Binder mutants against a universal stress protein

The target is a universal stress protein from Acidobacteriota.

Target sequence: MRILLATDGSEYAKEAAAQCGELIVNLKDVIIKIITVSDYIVDFDSDAFVSEGEFVRLLEREIRKRSTNILGEAEKIVRYNNENVQIEKEFFIGTAKKLIVKEANKWKPDLIVVGSHGYGFWKRAMIGSVSDAVVHHAPCSVLVVRKK

Starting minibinder, 70 residues: DREDEKRRELIELVPQLAKRNPDAIYLLRIPYPRDDNDRDAEYVIVDGGKVTEYTADEFEKAKAEAKKRQ

Here is the predicted structure of the unmutated complex.
């Protein structure tokens, strides 16, 4: 079974990683790909002076460092009861709801696991904007996890 | 086929997981046979050991009703 675990490093995403680990405990032939998507929020073209390429490289380095930490923490959580499970990790820069679906179309998981946070328009089964987009557009089964 | 087997496995595993984790709510979306078009799907919500199954139409109605209560 191929499982794509999407995480943003939040406590809700950590809960989703824990539930993913519990889901697979008695399964054989599992591969997990853990991904995180970092937003791009810096705009350099608004009639301001163009920043040096050095600033862009520093920003990319900090994103990589943070993303590597998020992925490593999620891996630790999944491996708590699954020491030898096969795990791949990758980070992306861009829009989370688009990139998660794009990666699912490429990597072809059987299941996407995402966390959800807070209360929204559906109190008992809260769906955030990212998890709603994944549920509606994913090419495979989706499990959304929320801790009460 | 393989997709049907994996789908059935998920339908069995998630309720079992939920019984061990009463503090969590689960939404499982299961697409029916995939082709090039957006297809209907089955939705399963598991909350506090209660399992509720929805067609896509029922899910959208339940989502719309929840929105009105806010």
């Amino acid at each position: 079974m191929r499982i794509l675990l999407a995480t943003d490093g939040s406590e809700y995403a950590k809960e989703a990683a824990a539930q993913c680990g519990e889901l697979i405990v008695n399964l054989k032939d599992v591969i997990i790909k853990i991904i995180t998507v970092s937003d791009y929020i810096v705009d350099f073209d608004s009639d301001a002076f163009v920043s040096e390429g050095e600033f862009v490289r520093l920003l990319e380095r900090e994103i990589r460092k943070r993303s590597t930490n998020i992925l490593g923490e999620a891996e630790k959580i999944v491996r708590y009861n699954n020491e030898n499970v096969q795990i791949e990790k990758e980070f992306f820069i861009g829009t989370a709801k688009k990139l998660i679906v794009k990666e699912a179309n490429k990597w072809k998981p059987d299941l996407i696991v995402v966390g959800s946070h807070g209360y929204g328009f559906w109190k008992r089964a809260m769906i955030g904007s990212v998890s709603d987009a994944v549920v509606h557009h994913a090419p495979c089964s989706v499990l959304v996890v929320r801790k009460k | 086929d393989r997709e049907d087997e994996k789908r059935r496995e998920l339908i069995e595993l998630v309720p079992q997981l939920a019984k061990r984790n009463p503090d969590a709510i689960y939404l499982l979306r299961i697409p029916y046979p995939r082709d090039d078009n957006d297809r209907d799907a089955e939705y399963v919500i598991v909350d506090g050991g209660k399992v509720t199954e929805y067609t896509a139409d029922e899910f959208e109605k339940a989502k719309a009703e929840a929105k009105k209560r806010q």

All structures here are predicted, and every shift in binding is a computational model's judgement of those structures rather than a measurement.

The first mutant is Asp23Ser/Tyr26Leu/Arg34Ile. In the starting binder, loop residue Asp23 makes a backbone hydrogen bond with target Lys148. Tyr26, on the first strand, hydrogen-bonds to target Gln19 and lies against Gln19, Leu143 and Val145, while loop residue Arg34 has no lasting contact. Computed binding goes down, so the starting design stays the parent. Ser23 keeps the backbone bond, but Leu26 reaches only Val145, and binder Asn21 loses its hydrogen bonds to target Gln19 and Glu22. Losing the tyrosine's ring and hydroxyl is the likeliest cause, though it is not isolated.

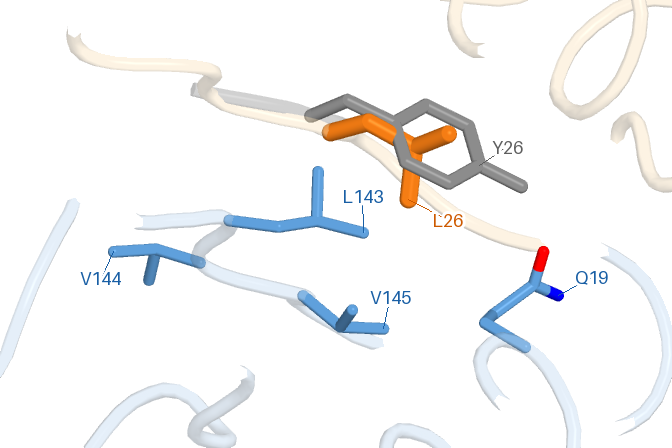
Tyr26Leu beside target Gln19, Leu143, Val144 and Val145, with the old side chain gray, the new one orange and target residues blue. Each close-up shows one of several predicted models, with close polar atoms joined by dashes; the text goes by what most predictions agree on, which may be fewer bonds.

Asp23Tyr/Leu27Met/Ile30His alters the same loop position and two on the first strand. Binder Leu27 meets target Val144 through both backbone and side chain, and Ile30 grazes target Ser141. This mutant is expected to be a weaker binder and is dropped. Met27 adds target Phe121 and Val135, and His30 hydrogen-bonds to Ser141, but binder Asn21, Arg29 and Pro31 each give up part of their hold. The new side chains may shift the strand, with no one change clearly responsible.

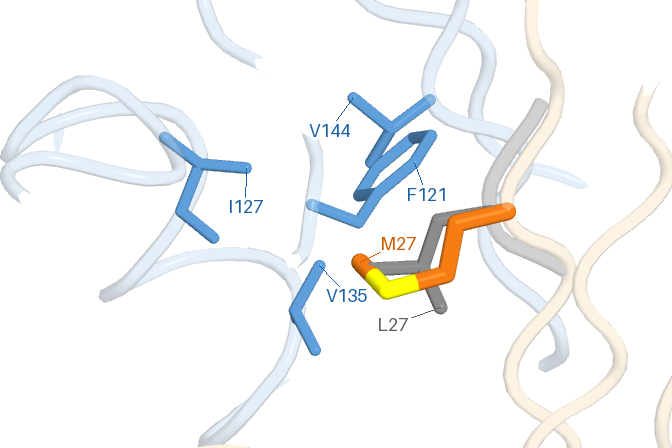
Leu27Met among target Phe121, Ile127, Val135 and Val144.

Tyr54Leu replaces a tyrosine on the binder's third strand that only brushes target Trp122. Computed binding is about the same, and the parent stays. Leucine also just brushes Trp122, suggesting that the ring contributes little in this parent.

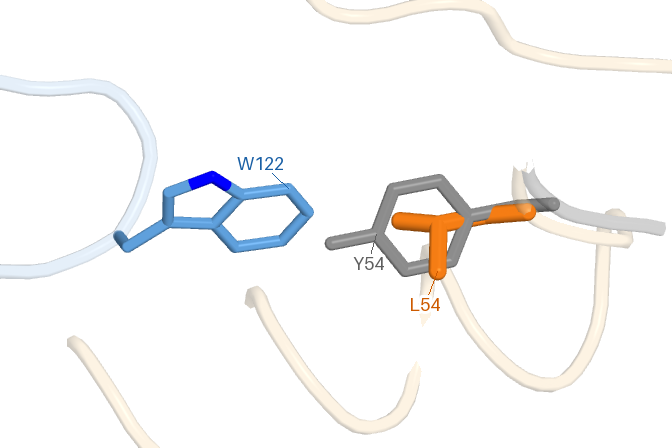
Tyr54Leu near target Trp122.

Next is Leu10Gly/Asn21His/Leu27Tyr. Leu10, on the binder's first helix, rests on target Met1 and Leu111, loop residue Asn21 hydrogen-bonds to target Gln19 and Glu22, and binder Leu27 pairs with target Val144. The result is a large predicted loss, and the mutant is discarded. It cannot be placed reliably on the target, so there are no new contacts to read. Glycine removes a hydrophobic side chain and tends to destabilize helices, making it a plausible culprit, but the other changes may share the blame.

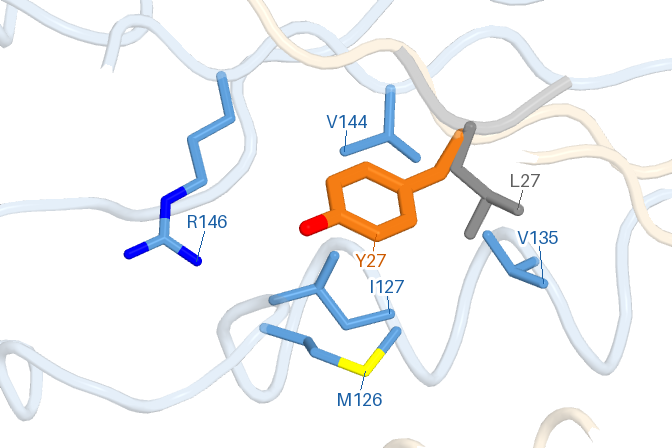
Leu27Tyr with target Met126, Ile127, Val135, Val144 and Arg146.

Asp23Asn removes the charge from the binder loop residue whose backbone bonds to target Lys148. Predicted binding holds level, and the change is not kept. Asparagine preserves the bond, as serine and tyrosine do, which fits a contact that needs no particular side chain.

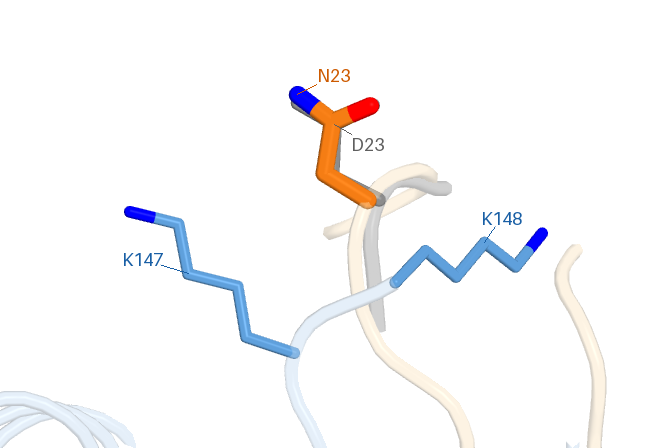
Asp23Asn next to target Lys147 and Lys148.

Glu60Asn falls on the binder's second helix, where the glutamate makes faint contact with target His136. It is expected neither to help nor to hurt, so Glu60 remains. Asn60 is just as marginal, which probably explains the indifference, although binder Tyr43 comes away from target Val135.

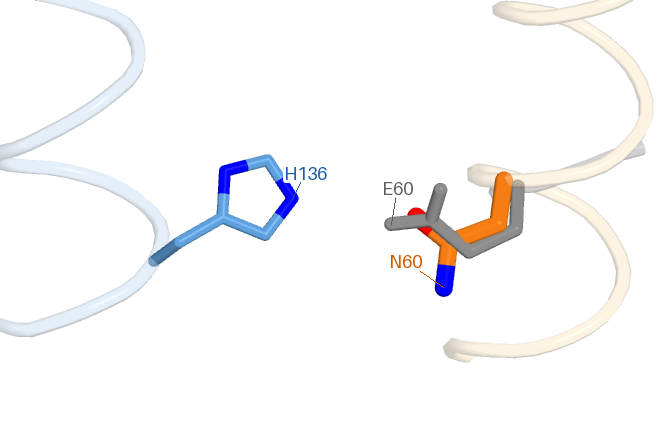
Glu60Asn beside target His136.

Ala66Phe enlarges a residue of the binder's second helix that sits against target Trp122. Computed binding hardly moves, and the parent is retained. The ring lies on target Arg124, Ala125 and Met126 instead, while binder Lys63 loses its hydrogen bond to target His136. The gains and losses appear to cancel.

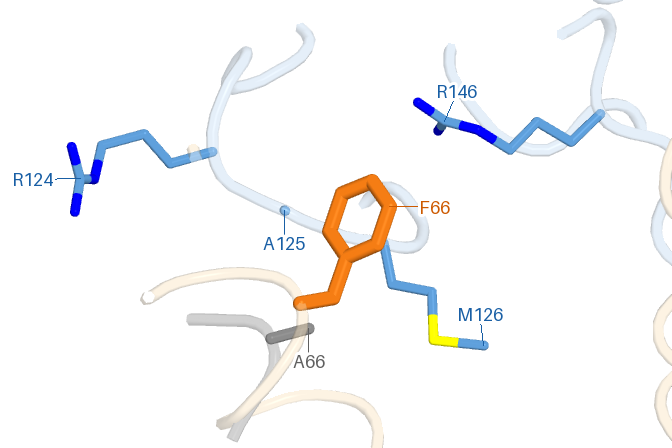
Ala66Phe with target Arg124, Ala125, Met126 and Arg146, the old binder overlaid on the new pose.

Ile30Asn puts a polar side chain where the binder's first strand skims target Ser141. There is no clear predicted gain or loss, and Ile30 stays. Asn30 hydrogen-bonds to Ser141, but binder Arg29 loses its bond to the backbone of target Cys140, so the change may simply trade one polar contact for another.

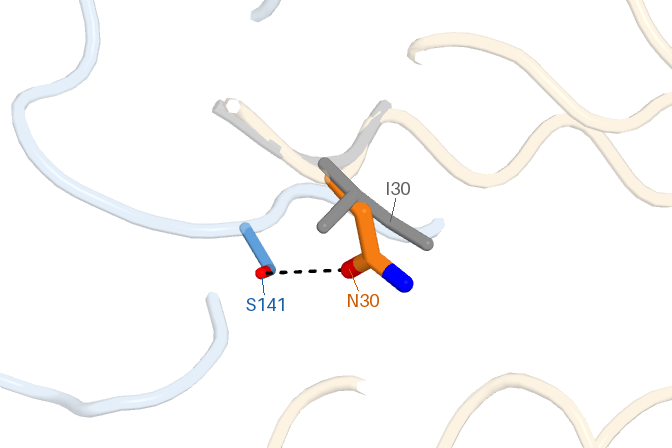
Ile30Asn beside target Ser141.

Ala24Ile sits early in the binder's first strand, where alanine scarcely reaches target Arg146, Lys147 and Lys148. The mutant is expected to be a stronger binder and becomes the parent. Ile24 lies against target Glu15, Gln19 and Lys147, and binder Ile25 gains target Phe121, though binder Leu17 leaves Gln19. Isoleucine probably fills space along the carbon stems of these polar side chains, and its branched shape suits a strand.

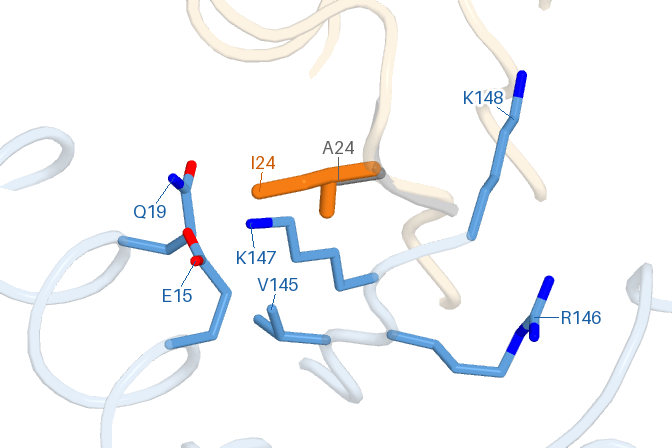
Ala24Ile among target Glu15, Gln19, Val145, Arg146, Lys147 and Lys148.

Asn21Phe replaces the binder loop amide that hydrogen-bonds to target Gln19 and Glu22. Against the new parent, computed binding is essentially unchanged, and asparagine is kept. The ring rests on the same residues, so packing may compensate for the missing hydrogen bonds.

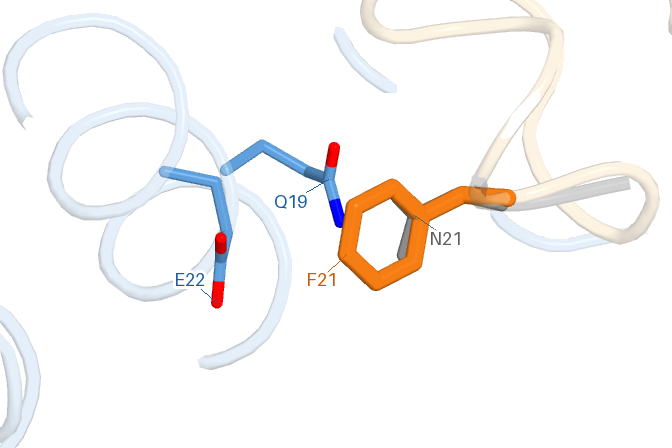
Asn21Phe beside target Gln19 and Glu22.

Glu9Leu/Tyr54Leu/Lys68Leu spans the binder. In this parent, Glu9 on the first helix leans on target Leu27, Tyr54 both contacts and hydrogen-bonds to target Trp122, and Lys68 on the second helix has no settled partner. Computed binding goes up, and all three changes are carried forward. Leu9 only grazes target Met1 and Leu27, and Leu54 and Leu68 have no stable contact. Binder Phe59, Ala62 and Lys63 also lose their packing against Trp122. The contacts do not explain the gain. Tyr54Leu alone is neutral in the earlier parent, but that does not settle which change matters here.

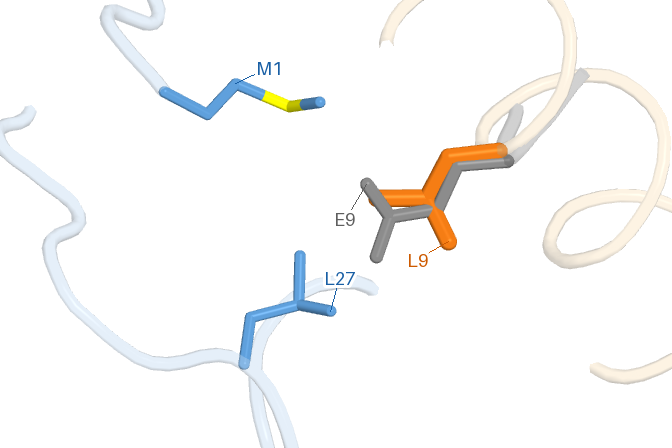
Glu9Leu near target Met1 and Leu27.

Leu27Phe/Ile45Tyr/Leu54Val changes the binder's first, second and third strands. Binder Leu27 now touches target Phe121 as well as Val144, Ile45 brushes target Trp122, and Leu54 has no regular contact. Together the changes are expected to hurt, and none is kept. Phe27 holds Val144 but exchanges Phe121 for target Met126 and Ile127, Tyr45 skims Met126, and binder Tyr43 loses target Val135. The larger rings may fit this surface less well, although their effects cannot be separated.

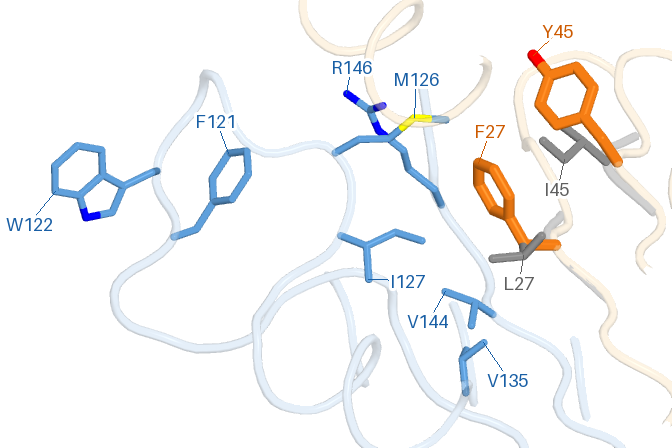
Leu27Phe and Ile45Tyr with target Phe121, Trp122, Met126, Ile127, Val135, Val144 and Arg146.

Asn21Phe is now made in the current parent, where the asparagine hydrogen-bonds to target Gln19 and Glu22 and also lies against Gln19. The mutant is expected to bind about as well as the parent, which stays. Phe21 covers both residues, and binder Arg20 gains a salt bridge to Glu22. Polar and nonpolar contacts again seem interchangeable at this position.

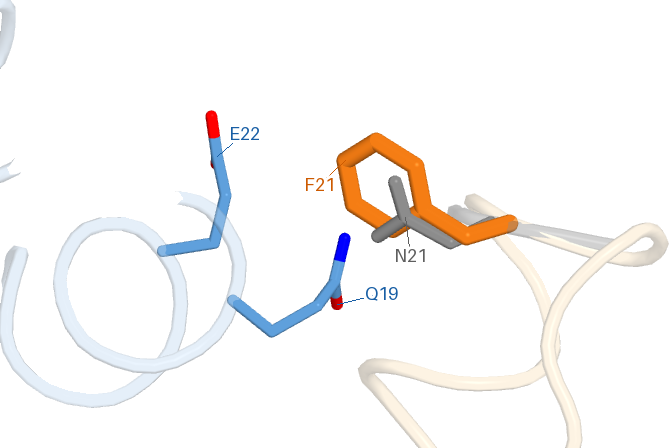
Asn21Phe in the current parent, with target Gln19 and Glu22.

Ile45Asn swaps a hydrophobic side chain on the binder's second strand, in light contact with target Trp122, for an amide. The outcome is a predicted loss, and Ile45 remains. Asn45 has no lasting target contact, while binder Ile25 gains target Arg146 and binder Phe59 gains target Val135. These contacts explain little. Isoleucine may instead support the binder's own sheet, a role that asparagine suits poorly.

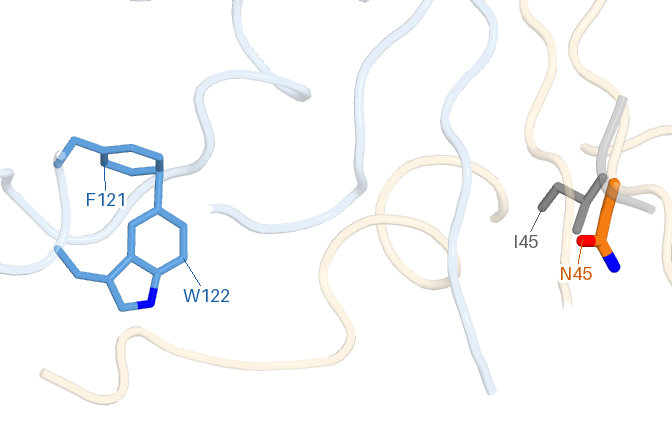
Ile45Asn near target Phe121 and Trp122.

Leu17Ser shortens a residue of the binder's first helix that lies against target Glu22 and Leu23. Computed binding goes down, leaving the parent in place. Serine only just reaches these residues and Gln19. Binder Glu3 also comes near the like-charged target Asp110, while binder Leu9 settles on target Leu27 and binder Arg20 forms a salt bridge with Glu22. The lost hydrophobic packing between the helices probably outweighs the added contacts.

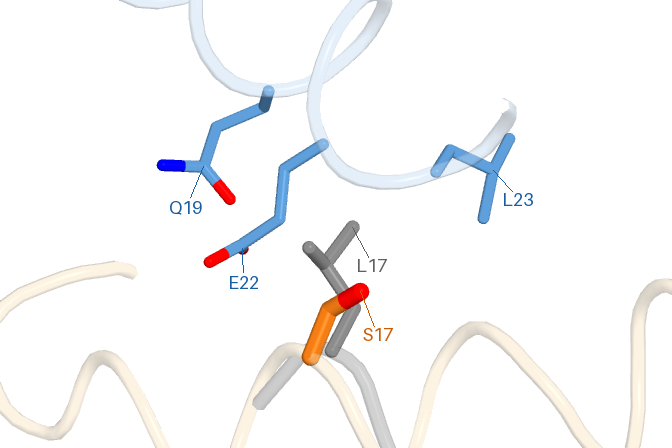
Leu17Ser facing target Gln19, Glu22 and Leu23.

Ile30Thr/Lys50Asn/Phe59Tyr follows. Binder Ile30 grazes target Ser141, Lys50 on the third strand has no consistent partner, and Phe59 on the second helix lightly touches target Ile127 and His136. Predicted binding is comparable to the parent's, and the changes are not adopted. Thr30 and Tyr59 remain marginal, at Ser141 and His136 respectively, and Asn50 finds no partner. These positions seem too peripheral for such changes to matter much.

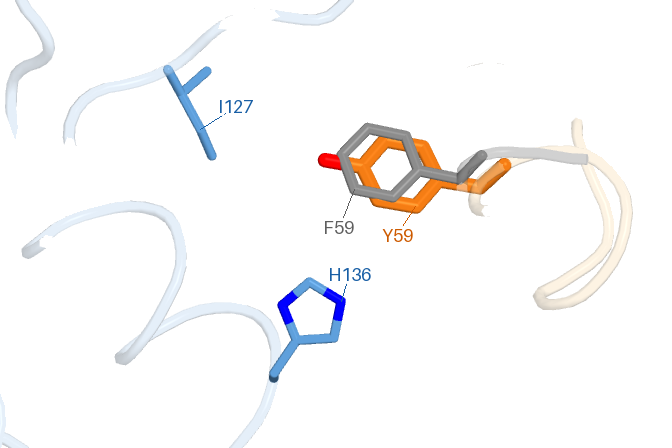
Phe59Tyr near target Ile127 and His136.

The best design overall is Glu9Leu/Ala24Ile/Tyr54Leu/Lys68Leu. It is expected to be a much stronger binder than the start, and its interface is predicted with confidence.

Final sequence: DREDEKRRLLIELVPQLAKRNPDIIYLLRIPYPRDDNDRDAEYVIVDGGKVTELTADEFEKAKAEAKLRQ

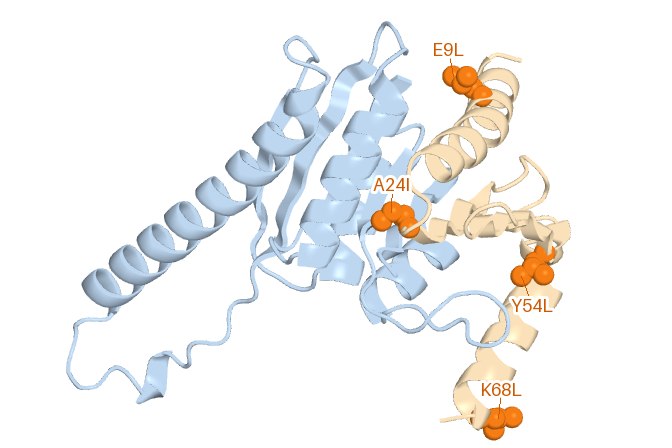
The final complex, with the target pale blue, the binder pale orange and side chains that differ from the start as orange spheres.

The predictions favor a binder that lays a strand along the target's last strand, with the backbones of binder residues 23, 25, 27 and 29 bonded to target Lys148, Arg146, Val144 and Val142. On the binder strand, isoleucine is preferred to alanine at 24, the only predicted gain traced to a single change. Tyr26 supplies both a hydrogen bond to target Gln19 and a ring against Leu143, and Arg29 bonds to the backbone of target Val135 and Ala138. Leucine is the safest choice at binder position 27, since methionine, tyrosine and phenylalanine all appear in mutants with predicted losses, though never alone.

The binder's first helix presents a hydrophobic face, with Leu10, Leu13, Val14 and Leu17 covering target Met1, Leu111, Leu23, Leu27 and Leu143. Around the edges, binder Lys6, Asp47 and Lys63 form salt bridges with target Asp110, Lys148 and Asp132, although no mutant tests them. Binder positions 21, 23, 30, 60 and 66 tolerate the single changes tried, and a new contact there does not by itself bring a predicted gain. The predictions argue against small polar residues at binder positions 17 and 45 and, less certainly, against glycine at 10, removal of the ring at 26 and larger side chains at 27.